The target is a DUF4325 domain-containing protein from Clostridium, possibly a single domain of it, with this sequence: MKEVKVRDLIGSELKNEDAIILKGLIAENLQNKIVLDFEDTKTIPGTFFASLLTDLISTKTREYIASNVVVKNLSNESDFKRVLLGTSMC
The binder is a 94-residue minibinder, and the starting design was: SPAREIDARKTLRLIERMAREQPDPEARRFLRRIRPYFRRAMRLLERGEDELFVMLLRAIANFLEEKEASGELITPKEAAALLRRLRRMIRRNQ

Predicted starting complex, target first:
Amino acid sequence: MKEVKVRDLIGSELKNEDAIILKGLIAENLQNKIVLDFEDTKTIPGTFFASLLTDLISTKTREYIASNVVVKNLSNESDFKRVLLGTSMC
Amino acid sequence: SPAREIDARKTLRLIERMAREQPDPEARRFLRRIRPYFRRAMRLLERGEDELFVMLLRAIANFLEEKEASGELITPKEAAALLRRLRRMIRRNQ
């Protein structure tokens, strides 16, 4: 299990384009489970989570991602879970 | 390791020079996007966070590969050169 403080890796203000960097980290560590620690980050927009998770979900299942990615100290964890566990239309 | 820090510093200087001197404005913008992540990698190396350093270099390399594969690569020659340097640094730290 790998634990990463997100602020140390990509800074405290997370812009949508920073999601691509974090996505690569998640993809490489998904089989070993990864913990993302958002301590001391600013409020994160839901579009960041969409940028982060969409490609991962397209290559793995939502269940697999949810089982192997844990978030800590995230003030809007509900936004993260909404994007990850979101509902497909139809 | 002083040798790894020197190599990383040289690579950062090359990125900064290319970002200043590249005549293509899209190439300059792209190189400016890479620069802060490489600086973060250098700080991780300086803290002795060798594993996180390598992980961030791999993430930057994956970003470059995704841009190349998607056809959104702005400066293929410069991206290829930077990718070769990143891969070499990753190999040396394994």
């Amino acid at each position: 299990m790998k634990e990463v403080k997100v602020r140390d890796l990509i800074g405290s203000e997370l812009k949508n384009e920073d999601a691509i960097i974090l996505k690569g980290l998640i993809a490489e560590n998904l089989q070993n489970k990864i913990v993302l620690d958002f301590e001391d980050t600013k409020t994160i927009p839901g579009t960041f989570f969409a940028s982060l998770l969409t490609d991962l979900i397209s290559t793995k299942t939502r269940e697999y991602i949810a089982s192997n990615v844990v978030v800590k100290n995230l003030s809007n964890e509900s936004d993260f879970k909404r994007v990850l566990l979101g509902t497909s239309m139809c | 390791s002083p040798a790894r820090e020197i190599d990383a510093r040289k690579t950062l200087r090359l990125i900064e020079r290319m970002a200043r001197e590249q005549p293509d404005p899209e190439a300059r913008r792209f190189l400016r996007r890479i620069r802060p992540y490489f600086r973060r990698a250098m700080r991780l190396l300086e803290r002795g966070e060798d594993e996180l350093f390598v992980m961030l270099l791999r993430a930057i390399a994956n970003f470059l590969e995704e841009k190349e594969a998607s056809g959104e690569l702005i400066t293929p020659k410069e991206a290829a050169a930077l990718l070769r340097r990143l891969r070499r640094m990753i190999r040396r730290n394994q």

The site on the target is a mix of greasy and charged residues. K2, E3 and V4 lie in a strand, D8, L9 and I10 in a helix, and G11 in a loop. E17, D18, I20, I21, L25, E28 and N29 are also helical. The binder covered this surface with its helices 2 and 3. From helix 2, R33 and Y37 met target E17 and D18, while R40 reached target I10. From helix 3, E51 paired with target K2, M55 sat against target K2 and L25, L56 covered target L9, and F63 covered target I20 and I21.

The structures and the rankings here are both computed, and no experiment stands behind either. Each mutant was compared with the parent sequence, meaning the best design up to that point, and a mutation was carried forward only if it ranked higher.

Take P36K first, in the middle of helix 2, one residue before Y37. This mutant ranked higher than the parent sequence, so K36 was carried forward. P36 had no steady contact with the target, whereas K36 formed a salt bridge with target D18. The binder's E66 lost its salt bridge with target K23 in the same model. The likely reason for the gain is charge: a lysine suits an acidic patch made by target E17 and D18.

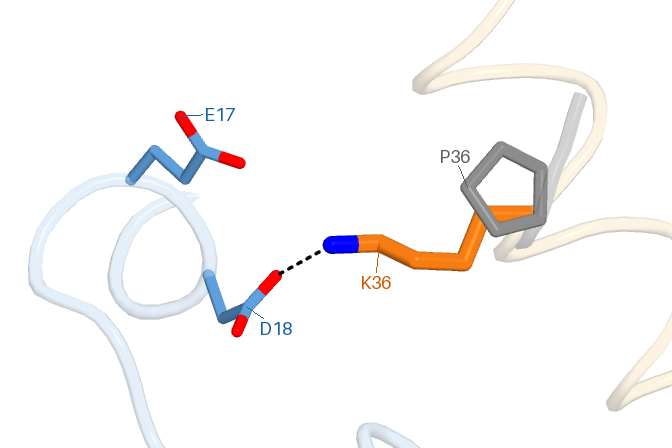
P36K, with the old side chain in gray, the new one in orange and target residues E17 and D18 in blue. In every panel, a dashed line is a polar contact in that particular model; the text goes by what most predictions agree on, which may be fewer bonds.

Next came L44S + L56W, one mutation on each helix. The double mutant was computed to be far more unfavorable, and the parent sequence stayed. L44 had only grazed target D8 and L9, while L56 was firmly against target L9. With both changed, the model gave no reliable placement for either new side chain. Serine gives up greasy surface and tryptophan adds a lot of bulk, so either could plausibly be at fault, and the pair can't be separated.

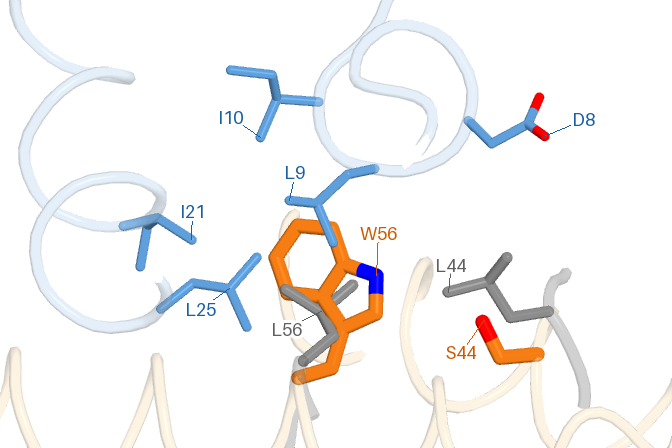
L44S and L56W, drawn with target residues D8, L9, I10, I21 and L25.

L52E changed a helix 3 residue that faced the target's strand. It ranked lower, and L52 was kept. The leucine had rested against target V4, but the glutamate made only slight contact with target L9. On helix 2, Y37 lost its contact with target I10 and R40 its contact with target L9. A charged side chain is probably a poor trade for a greasy one beside a valine, and target E3, also negative, is close by.

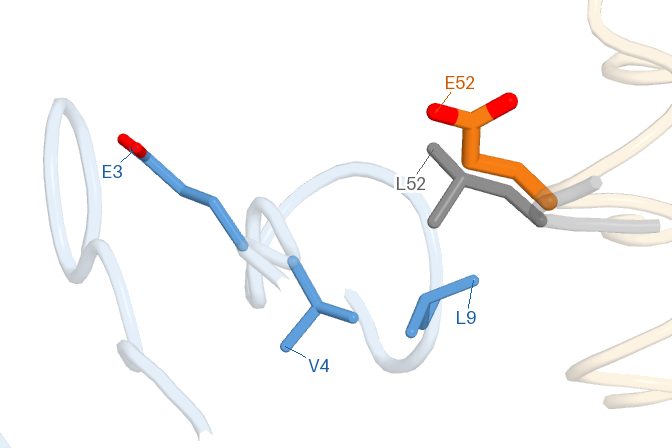
L52E, drawn with target residues E3, V4 and L9.

E51S, one position earlier on helix 3, ranked level with the parent sequence and was not carried forward. E51 had made a salt bridge with target K2 and lain against it. S51 lost that charge pairing but kept a hydrogen bond to the same lysine, while Y37 lost its contact with target I10. The remaining hydrogen bond may have been enough to offset the lost charge.

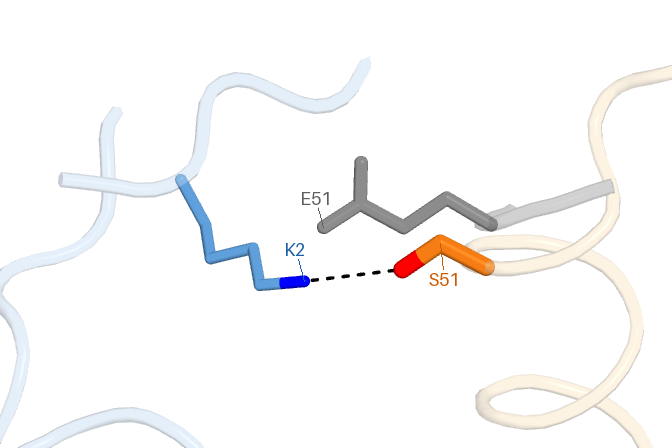
E51S, drawn with target residue K2.

Y37F is about as small a mutation as you can make, since it removes one hydroxyl from a helix 2 side chain. It was computed to be unfavorable, so Y37 stayed. Both the tyrosine and the phenylalanine sat against target I10, D18 and I21. The difference was the tyrosine's hydrogen bond to target D18, which phenylalanine cannot make, and that loss is the likely reason for the lower rank.

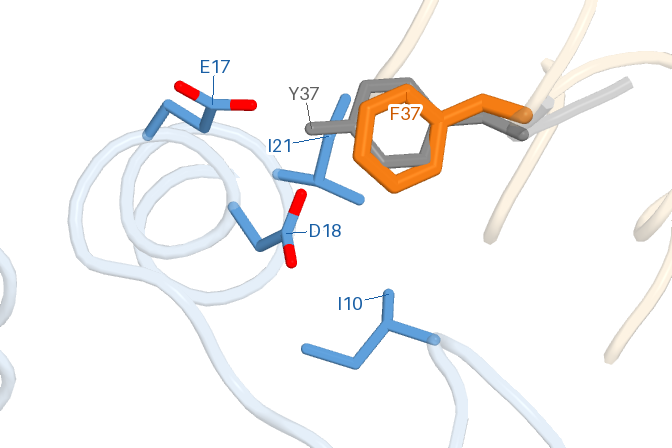
Y37F, drawn with target residues I10, E17, D18 and I21.

Y37V + L56I trimmed one contact residue on each helix. The double mutant ranked lower, and the parent sequence was retained. V37 lost the hydrogen bond to target D18 and touched target E17 and I21 instead, while I56 still covered target L9. The whole pose moved: R40 gained a salt bridge with target D18, but F63 lost target I21 and E66 came near target D55, which has the same charge. Valine is smaller than tyrosine and has no hydroxyl, which may explain part of the drop, though the two mutations weren't tested apart.

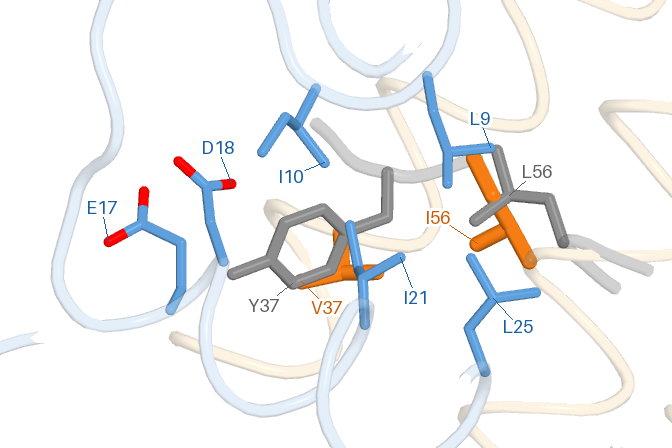
Y37V and L56I, drawn with target residues L9, I10, E17, D18, I21 and L25.

R40D + E51Q altered a charged residue on each helix. This mutant was computed to be far more unfavorable and was dropped. R40 had lain along target L9 and I10, and E51 had paired with target K2. Neither D40 nor Q51 was placed reliably. Reversing the charge at 40, close to target D8, is a reasonable suspect, especially as E51S had cost nothing, but E51Q was never tried alone.

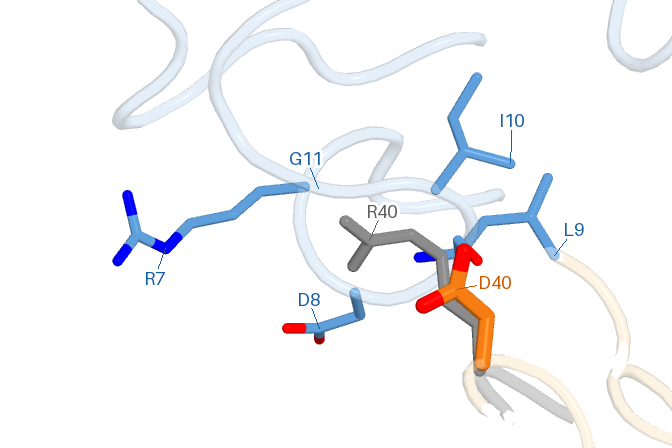
R40D, drawn with target residues R7, D8, L9, I10 and G11.

Y37F + L44I brought back the phenylalanine, now with a reshaped side chain at 44 on the same helix. It ranked lower, and neither mutation was kept. F37 again covered target I10, D18 and I21 without the hydrogen bond to target D18. I44 grazed target D8 but no longer reached target L9. The missing hydroxyl could account for the result, as Y37F alone had also ranked lower, so L44I remains unjudged.

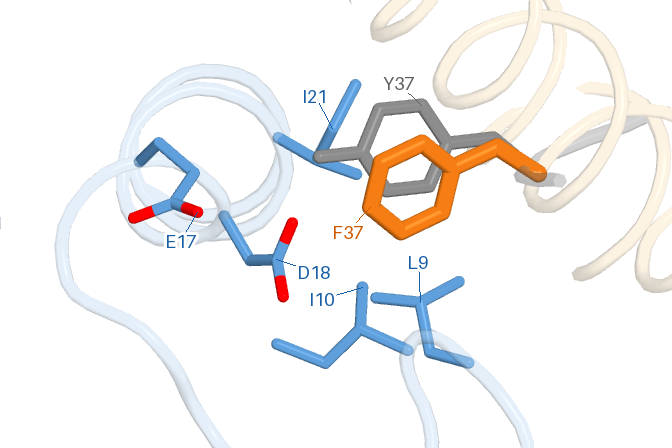
Y37F, drawn with target residues L9, I10, E17, D18 and I21.

R40V put a small greasy side chain in the middle of the helix 2 contact. It was computed to be unfavorable, and R40 stayed. The arginine had covered target L9 and I10, while the valine held on to L9 only. A59 picked up a contact with target G24, evidently not enough to compensate. Valine also can't hydrogen bond through its side chain, which may matter at a position where the starting arginine had bonded to the backbone of target I10.

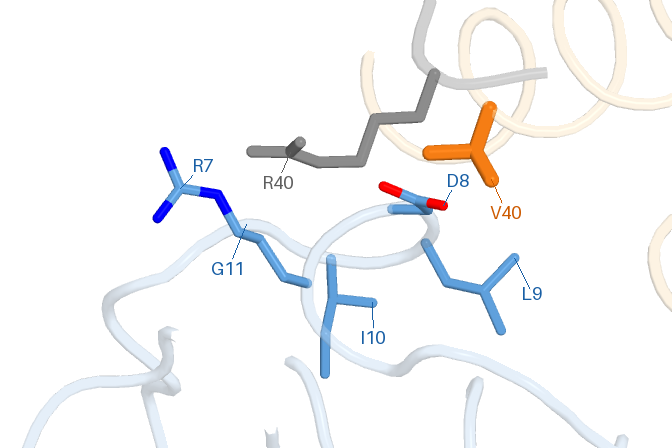
R40V, drawn with target residues R7, D8, L9, I10 and G11.

L56F enlarged the helix 3 side chain that covers target L9. The mutant ranked higher, and F56 joined K36 in the parent sequence. Where the leucine met only target L9, the phenylalanine met both L9 and I21. I60 also gained contact with target I21, while R58 let go of target E28. A larger, still greasy side chain probably fills more of the space between those two target residues.

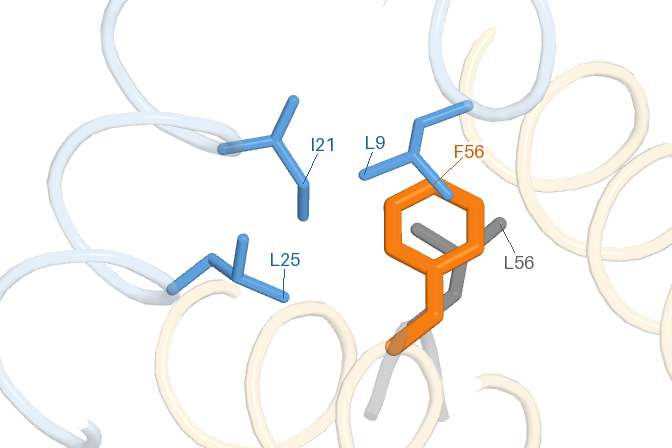
L56F, drawn with target residues L9, I21 and L25.

L52I + E65R paired a subtle reshaping at 52 with a charge reversal further along helix 3. The double mutant was computed to be favorable, and both mutations were carried forward. I52 had only light contact with target E3 and L9, much as L52 had with E3 and V4, and position 65 touched nothing before or after. Elsewhere, R33 gained a hydrogen bond to the backbone of target E17, and M55 gained contact with target N29. The contacts at the mutated positions don't explain the gain, and it can't be assigned to either one.

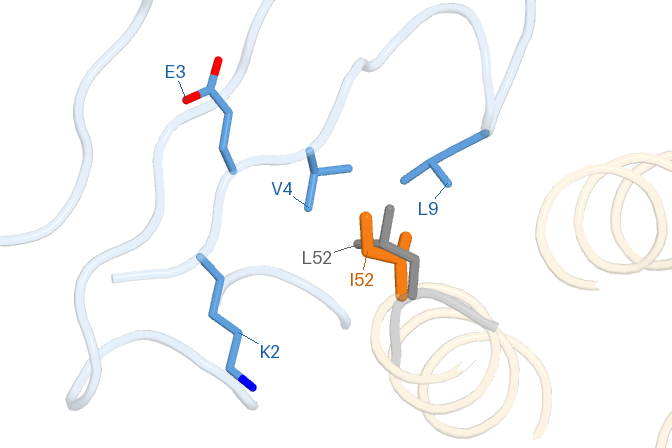
L52I, drawn with target residues K2, E3, V4 and L9.

R40N + F53A shortened a contact residue on helix 2 and a non-contact residue on helix 3. It ranked higher, and both mutations entered the parent sequence. R40 had bonded to the backbone of target R7 and lain across target D8, L9 and I10. N40 touched only target L9, but hydrogen bonded to its backbone. K36 gained a hydrogen bond to the backbone of target I10, and R33 lost its own to E17. Asparagine is small yet polar, so it may keep a hydrogen bond here with less bulk, although F53A could have contributed too.

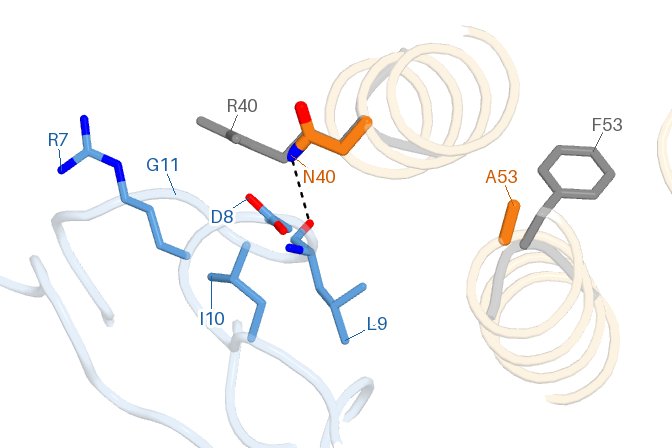
R40N and F53A, drawn with target residues R7, D8, L9, I10 and G11.

R33Q + F63L softened two contacts, one on each helix. The mutant ranked about even with the parent sequence and was not adopted. R33 had rested against target E17, and Q33 only brushed E17 and D18. F63 had covered target I20 and I21, and L63 touched both lightly. A59 gained contact with target I21, which may have made up for some of the loss.

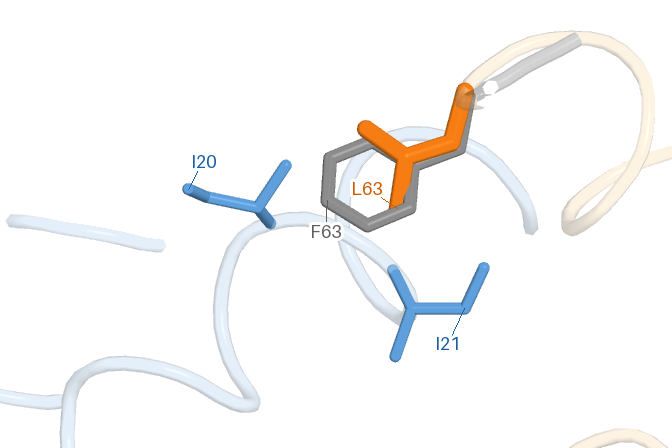
F63L, drawn with target residues I20 and I21.

L44Y placed a large aromatic side chain on helix 2 beside target D8. It was computed to be far more unfavorable, and L44 stayed. Locally it looked good, because Y44 kept the contact with target D8 and added a hydrogen bond to it. Its neighbors paid, though: R47 lost its salt bridge with target D8, E51 its packing against target K2, and I52 its contact with target V4. Tyrosine's extra bulk probably disturbed the fit around it.

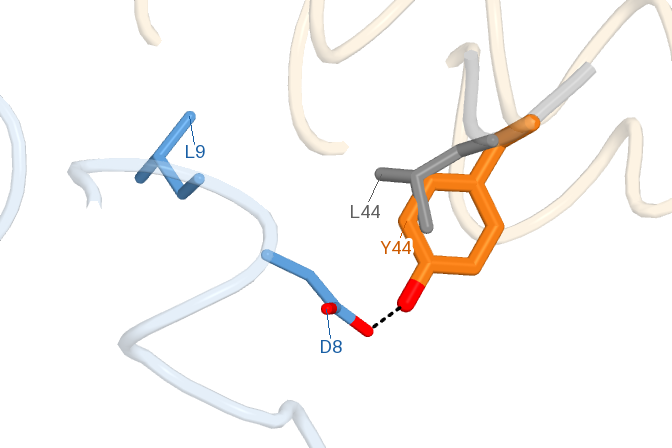
L44Y, drawn with target residues D8 and L9.

Y37F + I52Q hit both helices at once. The double mutant ranked far lower, and the parent sequence was unchanged. F37 lay against target I10, D18 and I21 but again lacked the hydrogen bond to D18. I52 had sat snugly on target V4, whereas Q52 made only faint contact with target E3, V4 and K5. A polar side chain is a weak match for valine, which could explain why the drop was larger than for Y37F alone, although the parent had also changed since then.

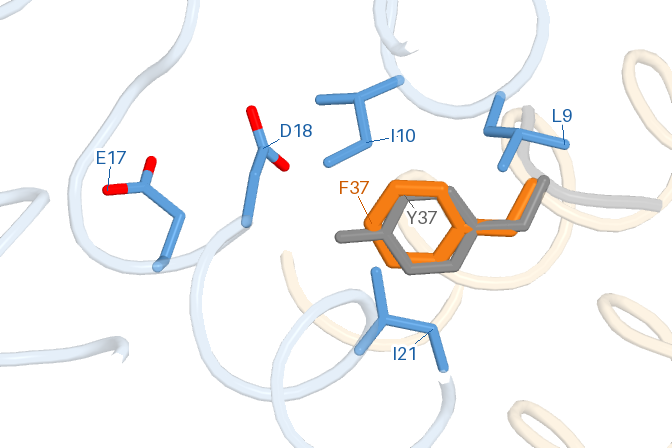
Y37F, drawn with target residues L9, I10, E17, D18 and I21.

R47K + I60Y swapped one positive charge for another at the end of helix 2 and added an aromatic ring on helix 3. This mutant was computed to be far more unfavorable, and both mutations were left out. Yet K47 kept the salt bridge with target D8, and Y60 touched target I21 as lightly as I60 had. The only listed loss was I52's contact with target V4. That seems too little to explain so large a drop.

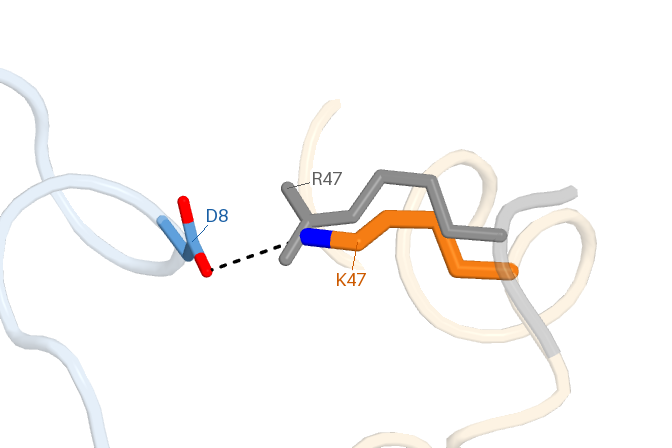
R47K, drawn with target residue D8.

I52V removed one carbon from the side chain facing target V4. It ranked the same as the parent sequence, so I52 was kept. Valine held the contact with target V4 just as isoleucine had. The two are both greasy and similar in shape, which is probably why the swap made no difference.

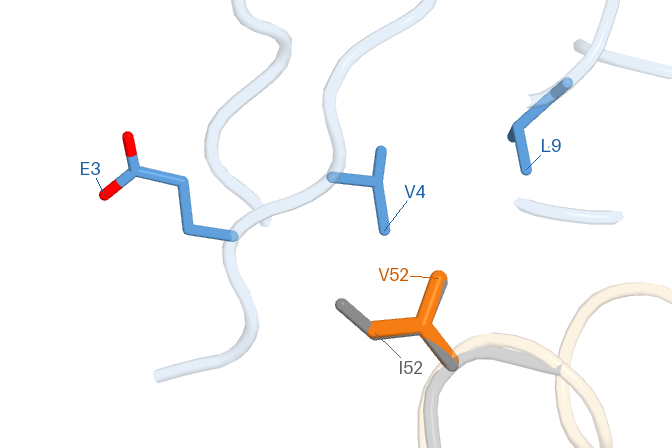
I52V, drawn with target residues E3, V4 and L9.

L44V + F56K trimmed one greasy residue and replaced another with a charged one. The mutant ranked far lower and was rejected. L44 had covered target D8, and F56 had covered target L9 and I21. Neither V44 nor K56 had a dependable position in the model. A lysine is a poor match for two greasy target residues, so F56K is the likelier cause, but L44V wasn't isolated.

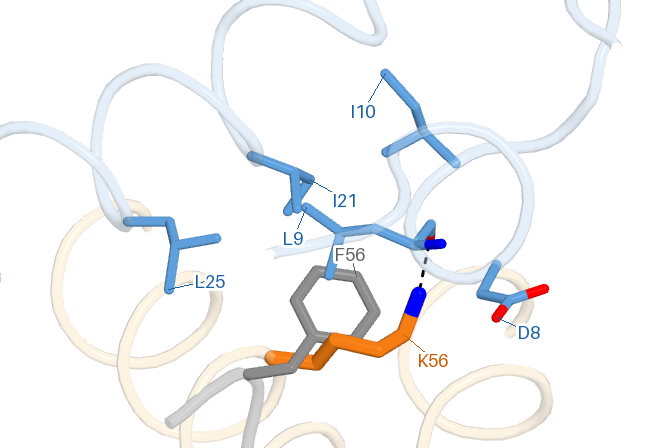
F56K, drawn with target residues D8, L9, I10, I21 and L25.

The overall best was therefore the parent sequence carrying P36K, R40N, L52I, F53A, L56F and E65R. It ranked far higher than the starting design, with a confidently predicted interface: SPAREIDARKTLRLIERMAREQPDPEARRFLRRIRKYFRNAMRLLERGEDEIAVMFLRAIANFLREKEASGELITPKEAAALLRRLRRMIRRNQ

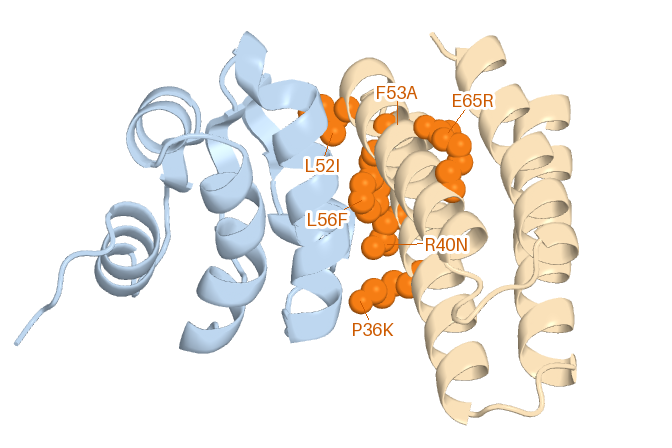
The whole final complex, with the target in pale blue, the binder in pale orange and the side chains that differ from the start as orange spheres.

So what does this target want from a binder? On helix 2, the predictions favor positive charge facing target E17 and D18, with K36 the clearest case. They favor tyrosine at 37, because losing its hydroxyl alone lowered the rank. At 40, they favor a side chain that can hydrogen bond to the target's backbone. Asparagine did well there, though only alongside F53A, while valine alone did not.

On helix 3, they favor a large greasy residue at 56, where phenylalanine spans target L9 and I21. They also favor a greasy residue at 52 against target V4, with isoleucine and valine equally good. E51 pairs with target K2, but serine did as well, so that position looks forgiving.

As for what to avoid, the predictions speak against a negative charge at 52 and, less certainly, at 40. They also disfavor tyrosine at 44. Lysine at 56 and glutamine at 52 look like poor bets too, but both were seen only in double mutants. I'd leave L44 and R47 alone: no mutant that changed either one ranked higher, even if most of those changes came in pairs. M55, A59 and N62 also touch the target in the final model, but they were never mutated, so their importance is an open question.